Reading mutations in a Lon protease minibinder

The target is an ATP-dependent Lon protease from Verrucomicrobiota, possibly just one domain of it. The site spans strands bearing F14, R59 to V62, M72 and Y74, and helices bearing L133, D136, H153 and F154. Structures are modelled, and computation rather than experiment decides whether a mutation helps, harms or leaves binding unchanged.

Target sequence: MIVLDECYHFPGCFLPLFIFEDRYRRMLDHALRTDRMFCVGVSDGHDGVLPVVTAGLIRASVKNPDGTSQVMLYGVCRVRITGWEQLTPFRIAQVEPVLTQPAPIKTLRELKAQALELLPPPTDDSCASMMQLRTDLEDMDEPESVCDILAFHFVHNKSALRRLLEECCPRRRYEMLICELEKAQGC

Starting binder, a 65-residue helical protein: MEAQVALFRELLDSVRGDPELRRRVRIFLSVMIEFGQTPGFSEEENRELAEALAKFKEEFFGSDQ

The two are predicted to dock like this:
Amino acid sequence: MIVLDECYHFPGCFLPLFIFEDRYRRMLDHALRTDRMFCVGVSDGHDGVLPVVTAGLIRASVKNPDGTSQVMLYGVCRVRITGWEQLTPFRIAQVEPVLTQPAPIKTLRELKAQALELLPPPTDDSCASMMQLRTDLEDMDEPESVCDILAFHFVHNKSALRRLLEECCPRRRYEMLICELEKAQGC
Amino acid sequence: MEAQVALFRELLDSVRGDPELRRRVRIFLSVMIEFGQTPGFSEEENRELAEALAKFKEEFFGSDQ
């Protein structure tokens, strides 16, 4: 696990990381030799980390001549930390899956449509890129995945990001997301 | 910059045969191009990255039309 301040990784999202600290170079080497997985933990401001994190899968890794690395981490799923197998030189967490509460698919699709209407409109020369983004999000079969993608990229309030990551009910998660997107629009 | 270019190229190659991951990479590229702010990058460096990512997006997905 790499522990960062206020960096919230979500399922279905790509997170670029620069790995330069010796302990995290060792973590990366360990992950590459084993399951190619590590988590991004969020510091609690003391010696601990927040209890819910996203399990990350290394999708790309480029090692520089000086021994640092560029990494692309893909979010697989939410997990809860239940204990520690190791704390030094880097943390190895014991985890269990966070179970998503069921919600009616029709309700989630309606909330997805509401959230997508709150994205910034195409302006100037960005029209093609924004239309592609909207089309790709509309075409995703899993409404929950869209919620996490929008939270990761468009929610900037850190306490809201923490709550969005911890929320197991996809309906409430969407409602929190929509609230944050409405604030960003100045409504 | 060369290391970040190599990173994105490796990512694109790794998802080539997976339609769902290809869509998610395209979403990620679109967001990075339009809204990306890399910590520690100057405004010029962010523009250079966005231009490089736009070229990769076209190279990799331009035939998906």
């Amino acid at each position: 696990m790499i522990v960062l301040d206020e960096c919230y990784h979500f399922p279905g999202c790509f997170l670029p990381l620069f790995i330069f600290e010796d302990r995290y170079r060792r973590m990366l080497d360990h992950a590459l030799r084993t399951d190619r997985m590590f988590c991004v933990g969020v510091s609690d401001g003391h010696d601990g980390v927040l209890p819910v994190v996203t399990a990350g899968l290394i999708r790309a890794s480029v090692k520089n001549p000086d021994g640092t690395s560029q990494v692309m981490l893909y979010g697989v799923c939410r997990v809860r930390i239940t204990g520690w197998e190791q704390l030094t030189p880097f943390r190895i967490a014991q985890v269990e899956p966070v179970l998503t509460q069921p919600a009616p698919i029709k309700t989630l699709r309606e909330l997805k449509a509401q959230a997508l209407e709150l994205l910034p409109p195409p302006t100037d020369d960005s029209c093609a890129s924004m239309m592609q983004l909207r089309t790709d999000l509309e075409d995703m079969d899993e409404p929950e995945s869209v919620c996490d993608i929008l939270a990761f990229h468009f929610v900037h309030n850190k306490s809201a990001l923490r709550r969005l990551l911890e929320e197991c009910c996809p309906r409430r998660r969407y409602e929190m997301l929509i609230c944050e997107l409405e604030k960003a629009q100045g409504c | 910059m060369e290391a970040q270019v190599a990173l994105f190229r490796e990512l694109l190659d790794s998802v080539r045969g997976d339609p769902e991951l290809r869509r998610r990479v395209r979403i990620f590229l679109s967001v990075m191009i339009e809204f990306g702010q890399t910590p520690g990058f100057s405004e010029e460096e962010n523009r250079e990255l966005a231009e490089a990512l736009a070229k990769f997006k076209e190279e990799f997905f331009g035939s998906d039309q």

Mutations always refer to the binder. Each variant is made from the running best and compared with it.

1. What do F8->M and V15->P do together? Result: The pair is predicted to weaken binding greatly. In helix 1, F8 rests against target M72 and V15 grazes target R59, but the variant has no reliably modelled placement. Proline lacks a backbone NH and may disrupt the helix, though neither mutation is isolated.

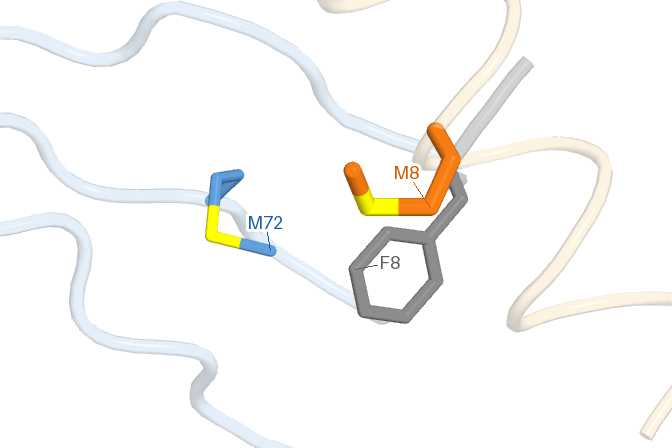
F8->M near target M72, with the old side chain gray, the new one orange and target residues blue. These views use one predicted model apiece and draw its polar contacts as dashes; a bond that most other predictions lack is treated as absent in the text.

2. What about F8->Y alone? Result: This is a better predicted binder and becomes the running best. Tyrosine keeps an aromatic ring against target M72, and binder Q4 gains a hydrogen bond to target Q70. The added hydroxyl has no evident partner, so its benefit may be indirect.

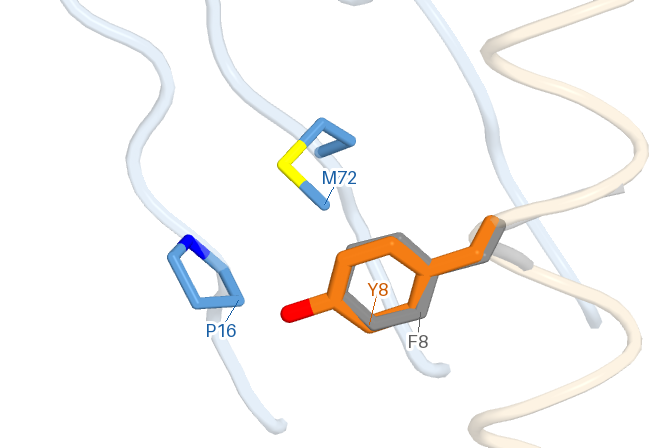
F8->Y with target P16 and M72.

3. How does A6->E fare in helix 1? Result: Predicted binding is about the same, and the running best stays. Both side chains lie against target V62, suggesting room for a longer, charged residue. Binder S14 loses its hydrogen bond to the backbone of target R59.

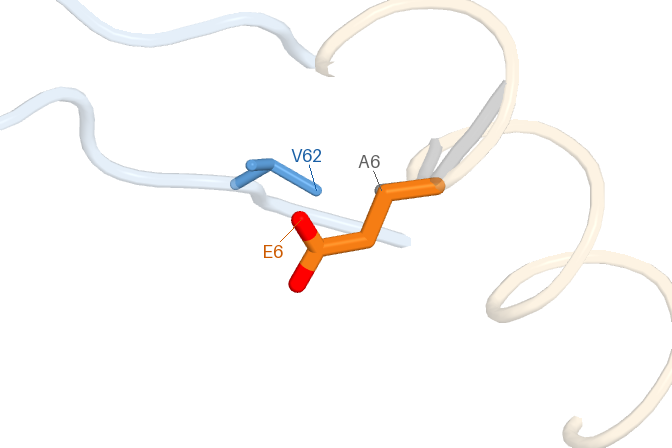
A6->E beside target V62.

4. What follows from E34->A in helix 2? Result: The score hardly moves, and the mutation is not kept. Glutamate touches target S126 and hydrogen-bonds to target S129, while alanine only skims them. That bond seems to add little, perhaps because water can replace it.

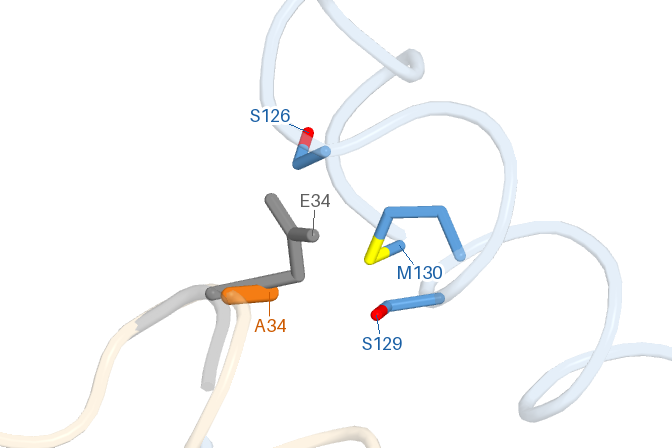
E34->A with target S126, S129 and M130.

5. What happens with A3->E, A6->E, V25->A and S63->N? Result: The variant is superior by the score, and all four mutations carry forward. E3 loosens alanine's contact with target Q70, E6 and A25 stay on target V62 and F14 respectively, and loop position 63 still has no steady partner. Binder S14, R24 and F28 gain packing on target R59, G12 and P16 respectively. The helices may sit more snugly, but no single mutation can be credited.

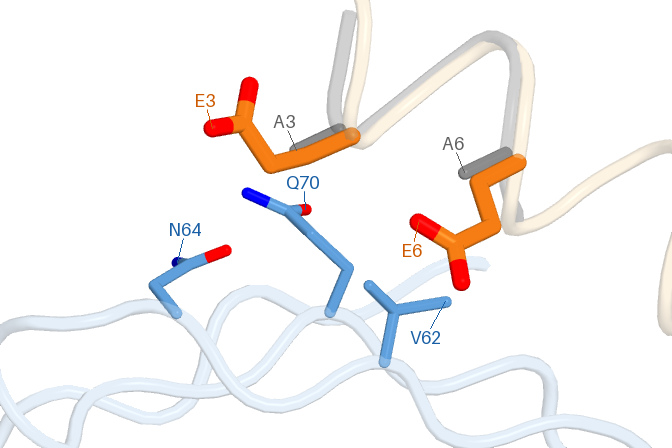
A3->E and A6->E with target V62, N64 and Q70.

6. How does helix 1 respond to E3->L, E6->Q, E10->K and L11->I? Result: This is a much poorer predicted binder. L3 meets target V62 and N64, Q6 stays on V62, and K10 keeps the hydrogen bond to the target's S61 backbone. I11 adds target R59 and A60 to leucine's partners, F14 and M72. However, binder S14 loses some of its hold on target R59, and binder F28 leaves target H153. Branched isoleucine or the lost negative charge might shift the fit.

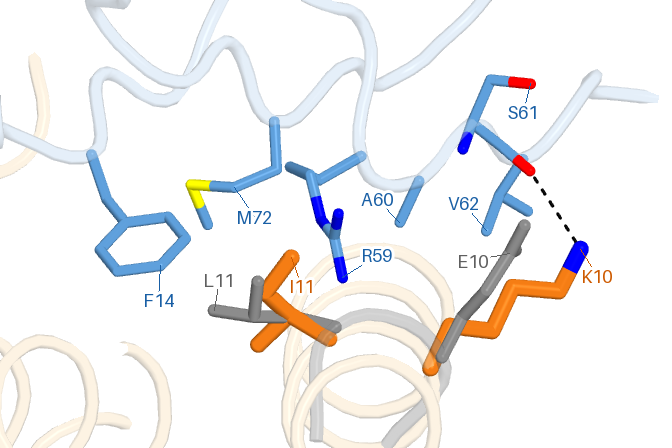
L11->I and E10->K with target F14, R59, A60, S61, V62 and M72.

7. Does Q65->N matter? Result: Predicted binding is essentially unchanged, so Q65 stays. Neither amide has a lasting target contact from the binder's final position, which probably explains the indifference.

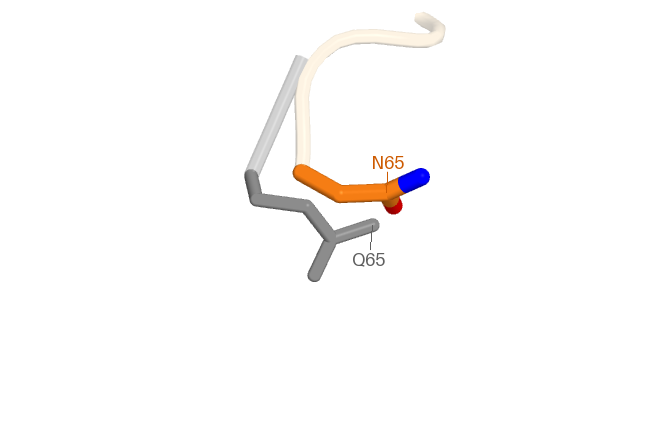
Q65->N, with no target residue close enough to draw.

8. What comes of E3->Q, E10->A, S14->D and S30->N? Result: The variant scores about level and is set aside. Q3 settles on target Q70, while A10 gives up the bond to target S61. D14 replaces serine's hydrogen bonds to target R59 with a salt bridge. N30 leaves target L133 to touch S129 and hydrogen-bond to Q132. Gains and losses may cancel.

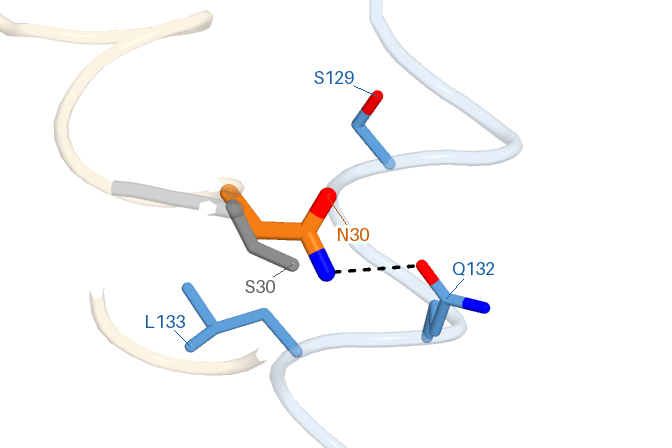
S30->N with target S129, Q132 and L133.

9. What does the charge reversal K57->E do in helix 3? Result: It has little effect on predicted binding and is not adopted. Lysine donates hydrogen bonds to target S129 and Q132, whereas glutamate merely brushes Q132. These bonds appear dispensable.

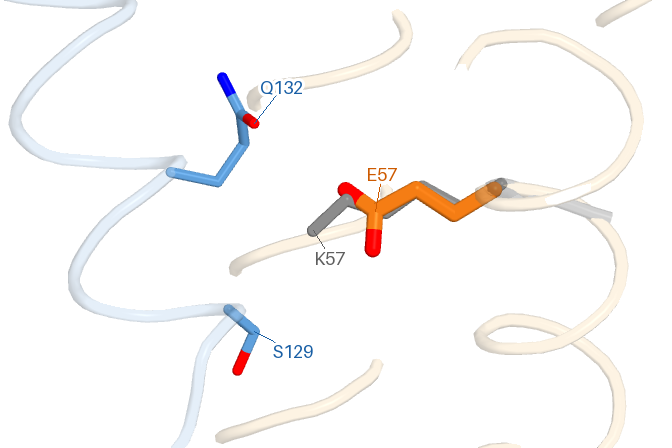
K57->E with target S129 and Q132.

10. How does V15->D fare? Result: It is predicted to weaken binding sharply. Valine makes only glancing contact with target F14 and R59. Aspartate forms a salt bridge with R59, but binder S14 and R24 lose packing on target R59 and G12 respectively. Valine may support the binder's own fold, a role that neither aspartate nor proline would fill well.

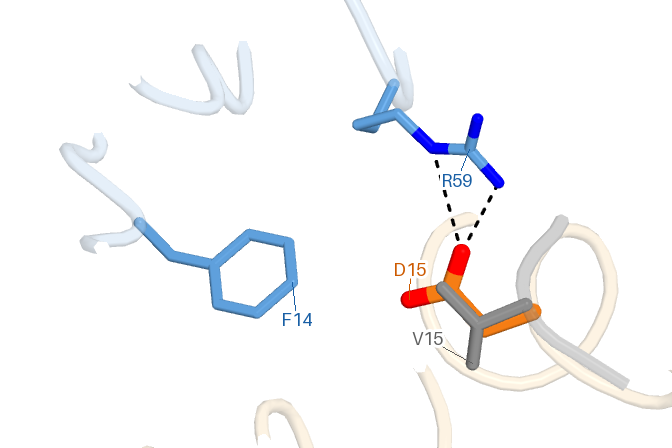
V15->D with target F14 and R59.

11. What is the effect of V31->N in helix 2? Result: The variant is inferior by the score. Valine packs against target L133 and H153. Asparagine hydrogen-bonds to H153 but loses L133, and binder F28 also loses target H153. The new bond probably cannot repay the cost of putting an amide on a nonpolar patch.

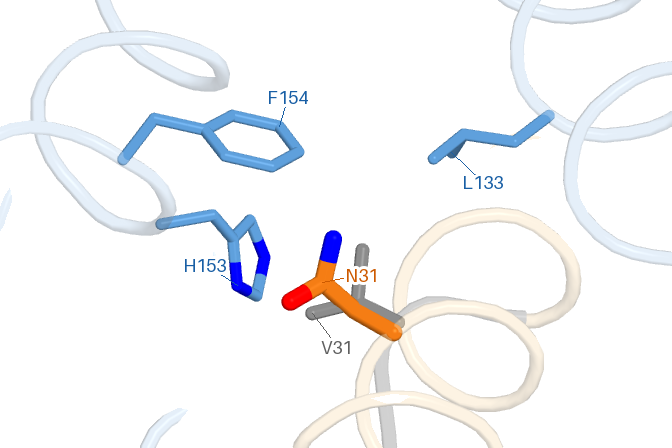
V31->N with target L133, H153 and F154.

12. What do L7->I, V15->P, F28->V and F35->A do together? Result: Predicted binding is far weaker, with no dependable model of the complex. Beforehand, L7 lies across target A60, V62 and Q70 to M72; F28 covers target F14, P16, M72 and H153; and F35 meets target M130 and F154. Shrinking the aromatics probably removes much nonpolar contact, but proline at the lightly touching position 15 could also be responsible.

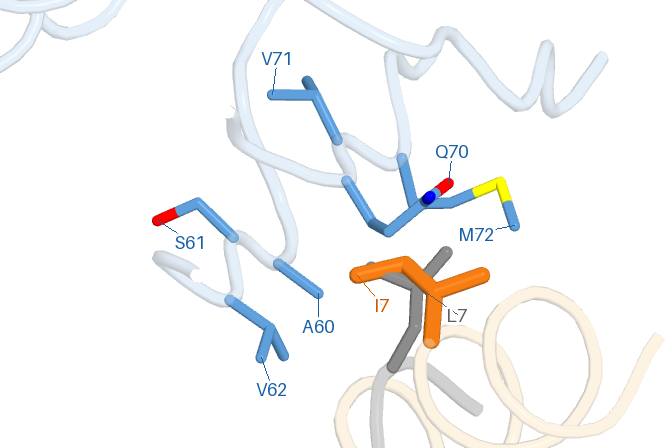
L7->I with target A60, S61, V62, Q70, V71 and M72.

13. What about E34->A combined with F56->L? Result: The pair is predicted to strengthen binding and gives the new running best. A34 gives up packing on target S129 and M130, while position 56 in helix 3 has no steady target contact either way. Binder L11 gains target R59, and binder I33 gains target S129. E34->A was neutral in an earlier background, so repacking around L56 may contribute, but F56->L is never tested alone.

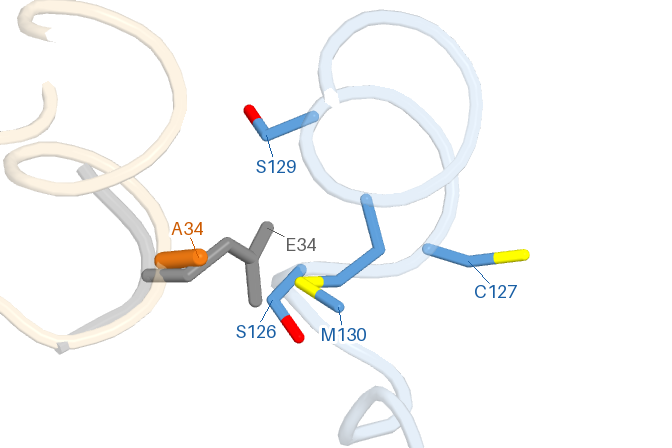
E34->A with target S126, C127, S129 and M130.

14. How does R26->N fare in helix 2? Result: It makes a poorer predicted binder. Arginine lies against target Q132 and forms a salt bridge with target D136, which short, neutral asparagine scarcely reaches. Binder R23 also loses its bridge to D136. New hydrogen bonds from the binder's A34 backbone to target T123 apparently do not compensate.

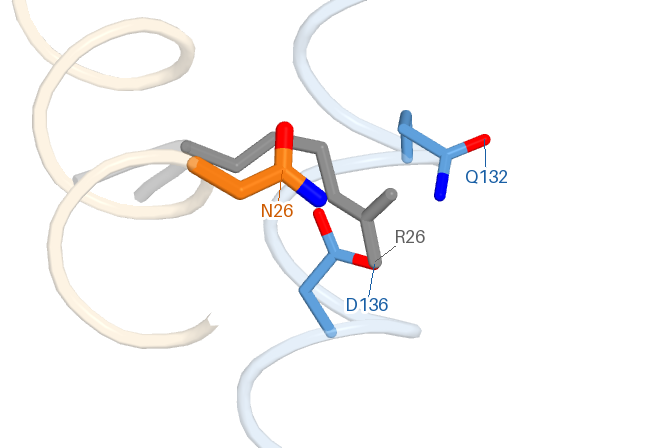
R26->N with target Q132 and D136.

15. What follows from Y8->F, E10->R, V31->F and F35->R? Result: The score is comparable, and the running best stands. F8 stays on target M72, and R10 keeps the bond to the target's S61 backbone. F31 retains target H153 while trading L133 for F154. R35 loses target P120 but still lies on M130 and F154, plausibly through its long carbon chain. Individual effects could offset one another.

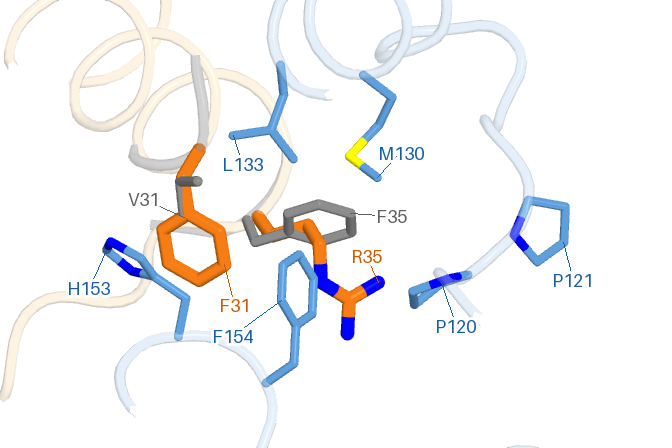
F35->R and V31->F with target P120, P121, M130, L133, H153 and F154.

16. What do E6->H, E10->D, R24->F and R26->K bring? Result: The set is predicted to weaken binding. H6 stays on target V62, but the shorter D10 loses the bond to target S61. F24 gains nonpolar contact with target M140 and I149 while giving up arginine's salt bridge to E142 and hydrogen bond to S145. K26 touches target D136 without a bridge, and binder R23 loses its bridge there too. Lost charge pairing is a plausible cause, though no mutation is isolated.

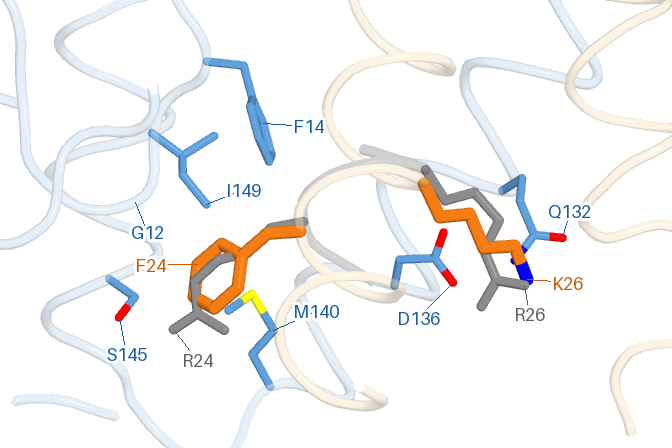
R24->F and R26->K with target G12, F14, Q132, D136, M140, S145 and I149.

17. Does E3->Q alone make a difference? Result: Predicted binding holds roughly steady, so E3 remains. Both residues only graze target V62, N64 and Q70, suggesting that charge matters little at this edge.

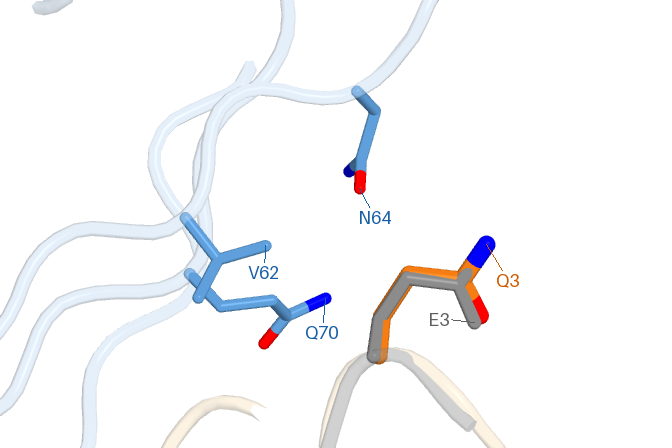
E3->Q with target V62, N64 and Q70.

The overall best is variant 13, a far better predicted binder than the start, with a confidently modelled interface. It carries A3->E, A6->E, F8->Y, V25->A, E34->A, F56->L and S63->N.

Final sequence: MEEQVELYRELLDSVRGDPELRRRARIFLSVMIAFGQTPGFSEEENRELAEALAKLKEEFFGNDQ

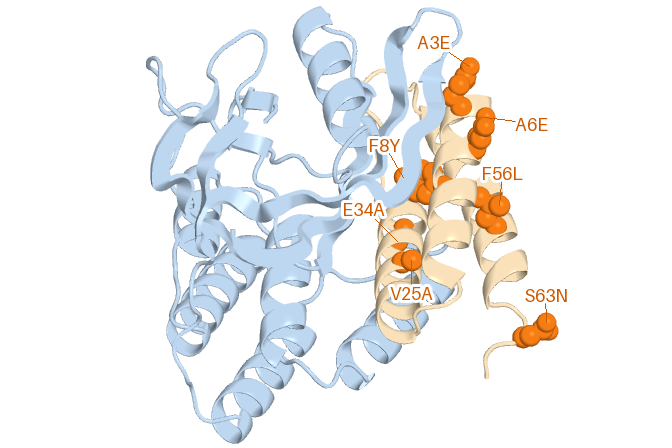
The final complex, with the target pale blue, the binder pale orange and side chains that differ from the start as orange spheres.

For this target, the predictions favor a nonpolar center bordered by polar contacts. Binder L7, Y8, L11 and F28 cover the strands around target M72 and F14, with tyrosine preferred to phenylalanine at position 8. Binder I27, V31 and F35 cover the helical surface around target L133, H153 and F154. Position 31 appears to need a hydrophobic side chain, while 35 accepts arginine in one combination.

Along the border, the predictions favor arginines at binder positions 23, 24 and 26, facing target D136, D139 and E142, with the most direct evidence for R26. Binder E10 and S14 hydrogen-bond to target S61 and R59 respectively, but seem replaceable. Binder positions 3, 6, 34, 57 and 65 tolerate change.

The predictions argue against aspartate or proline at binder position 15, asparagine at 26 or 31, and, less certainly, shrinking F28 and F35 together. A new hydrogen bond or salt bridge is no assurance of better predicted binding when existing packing is lost.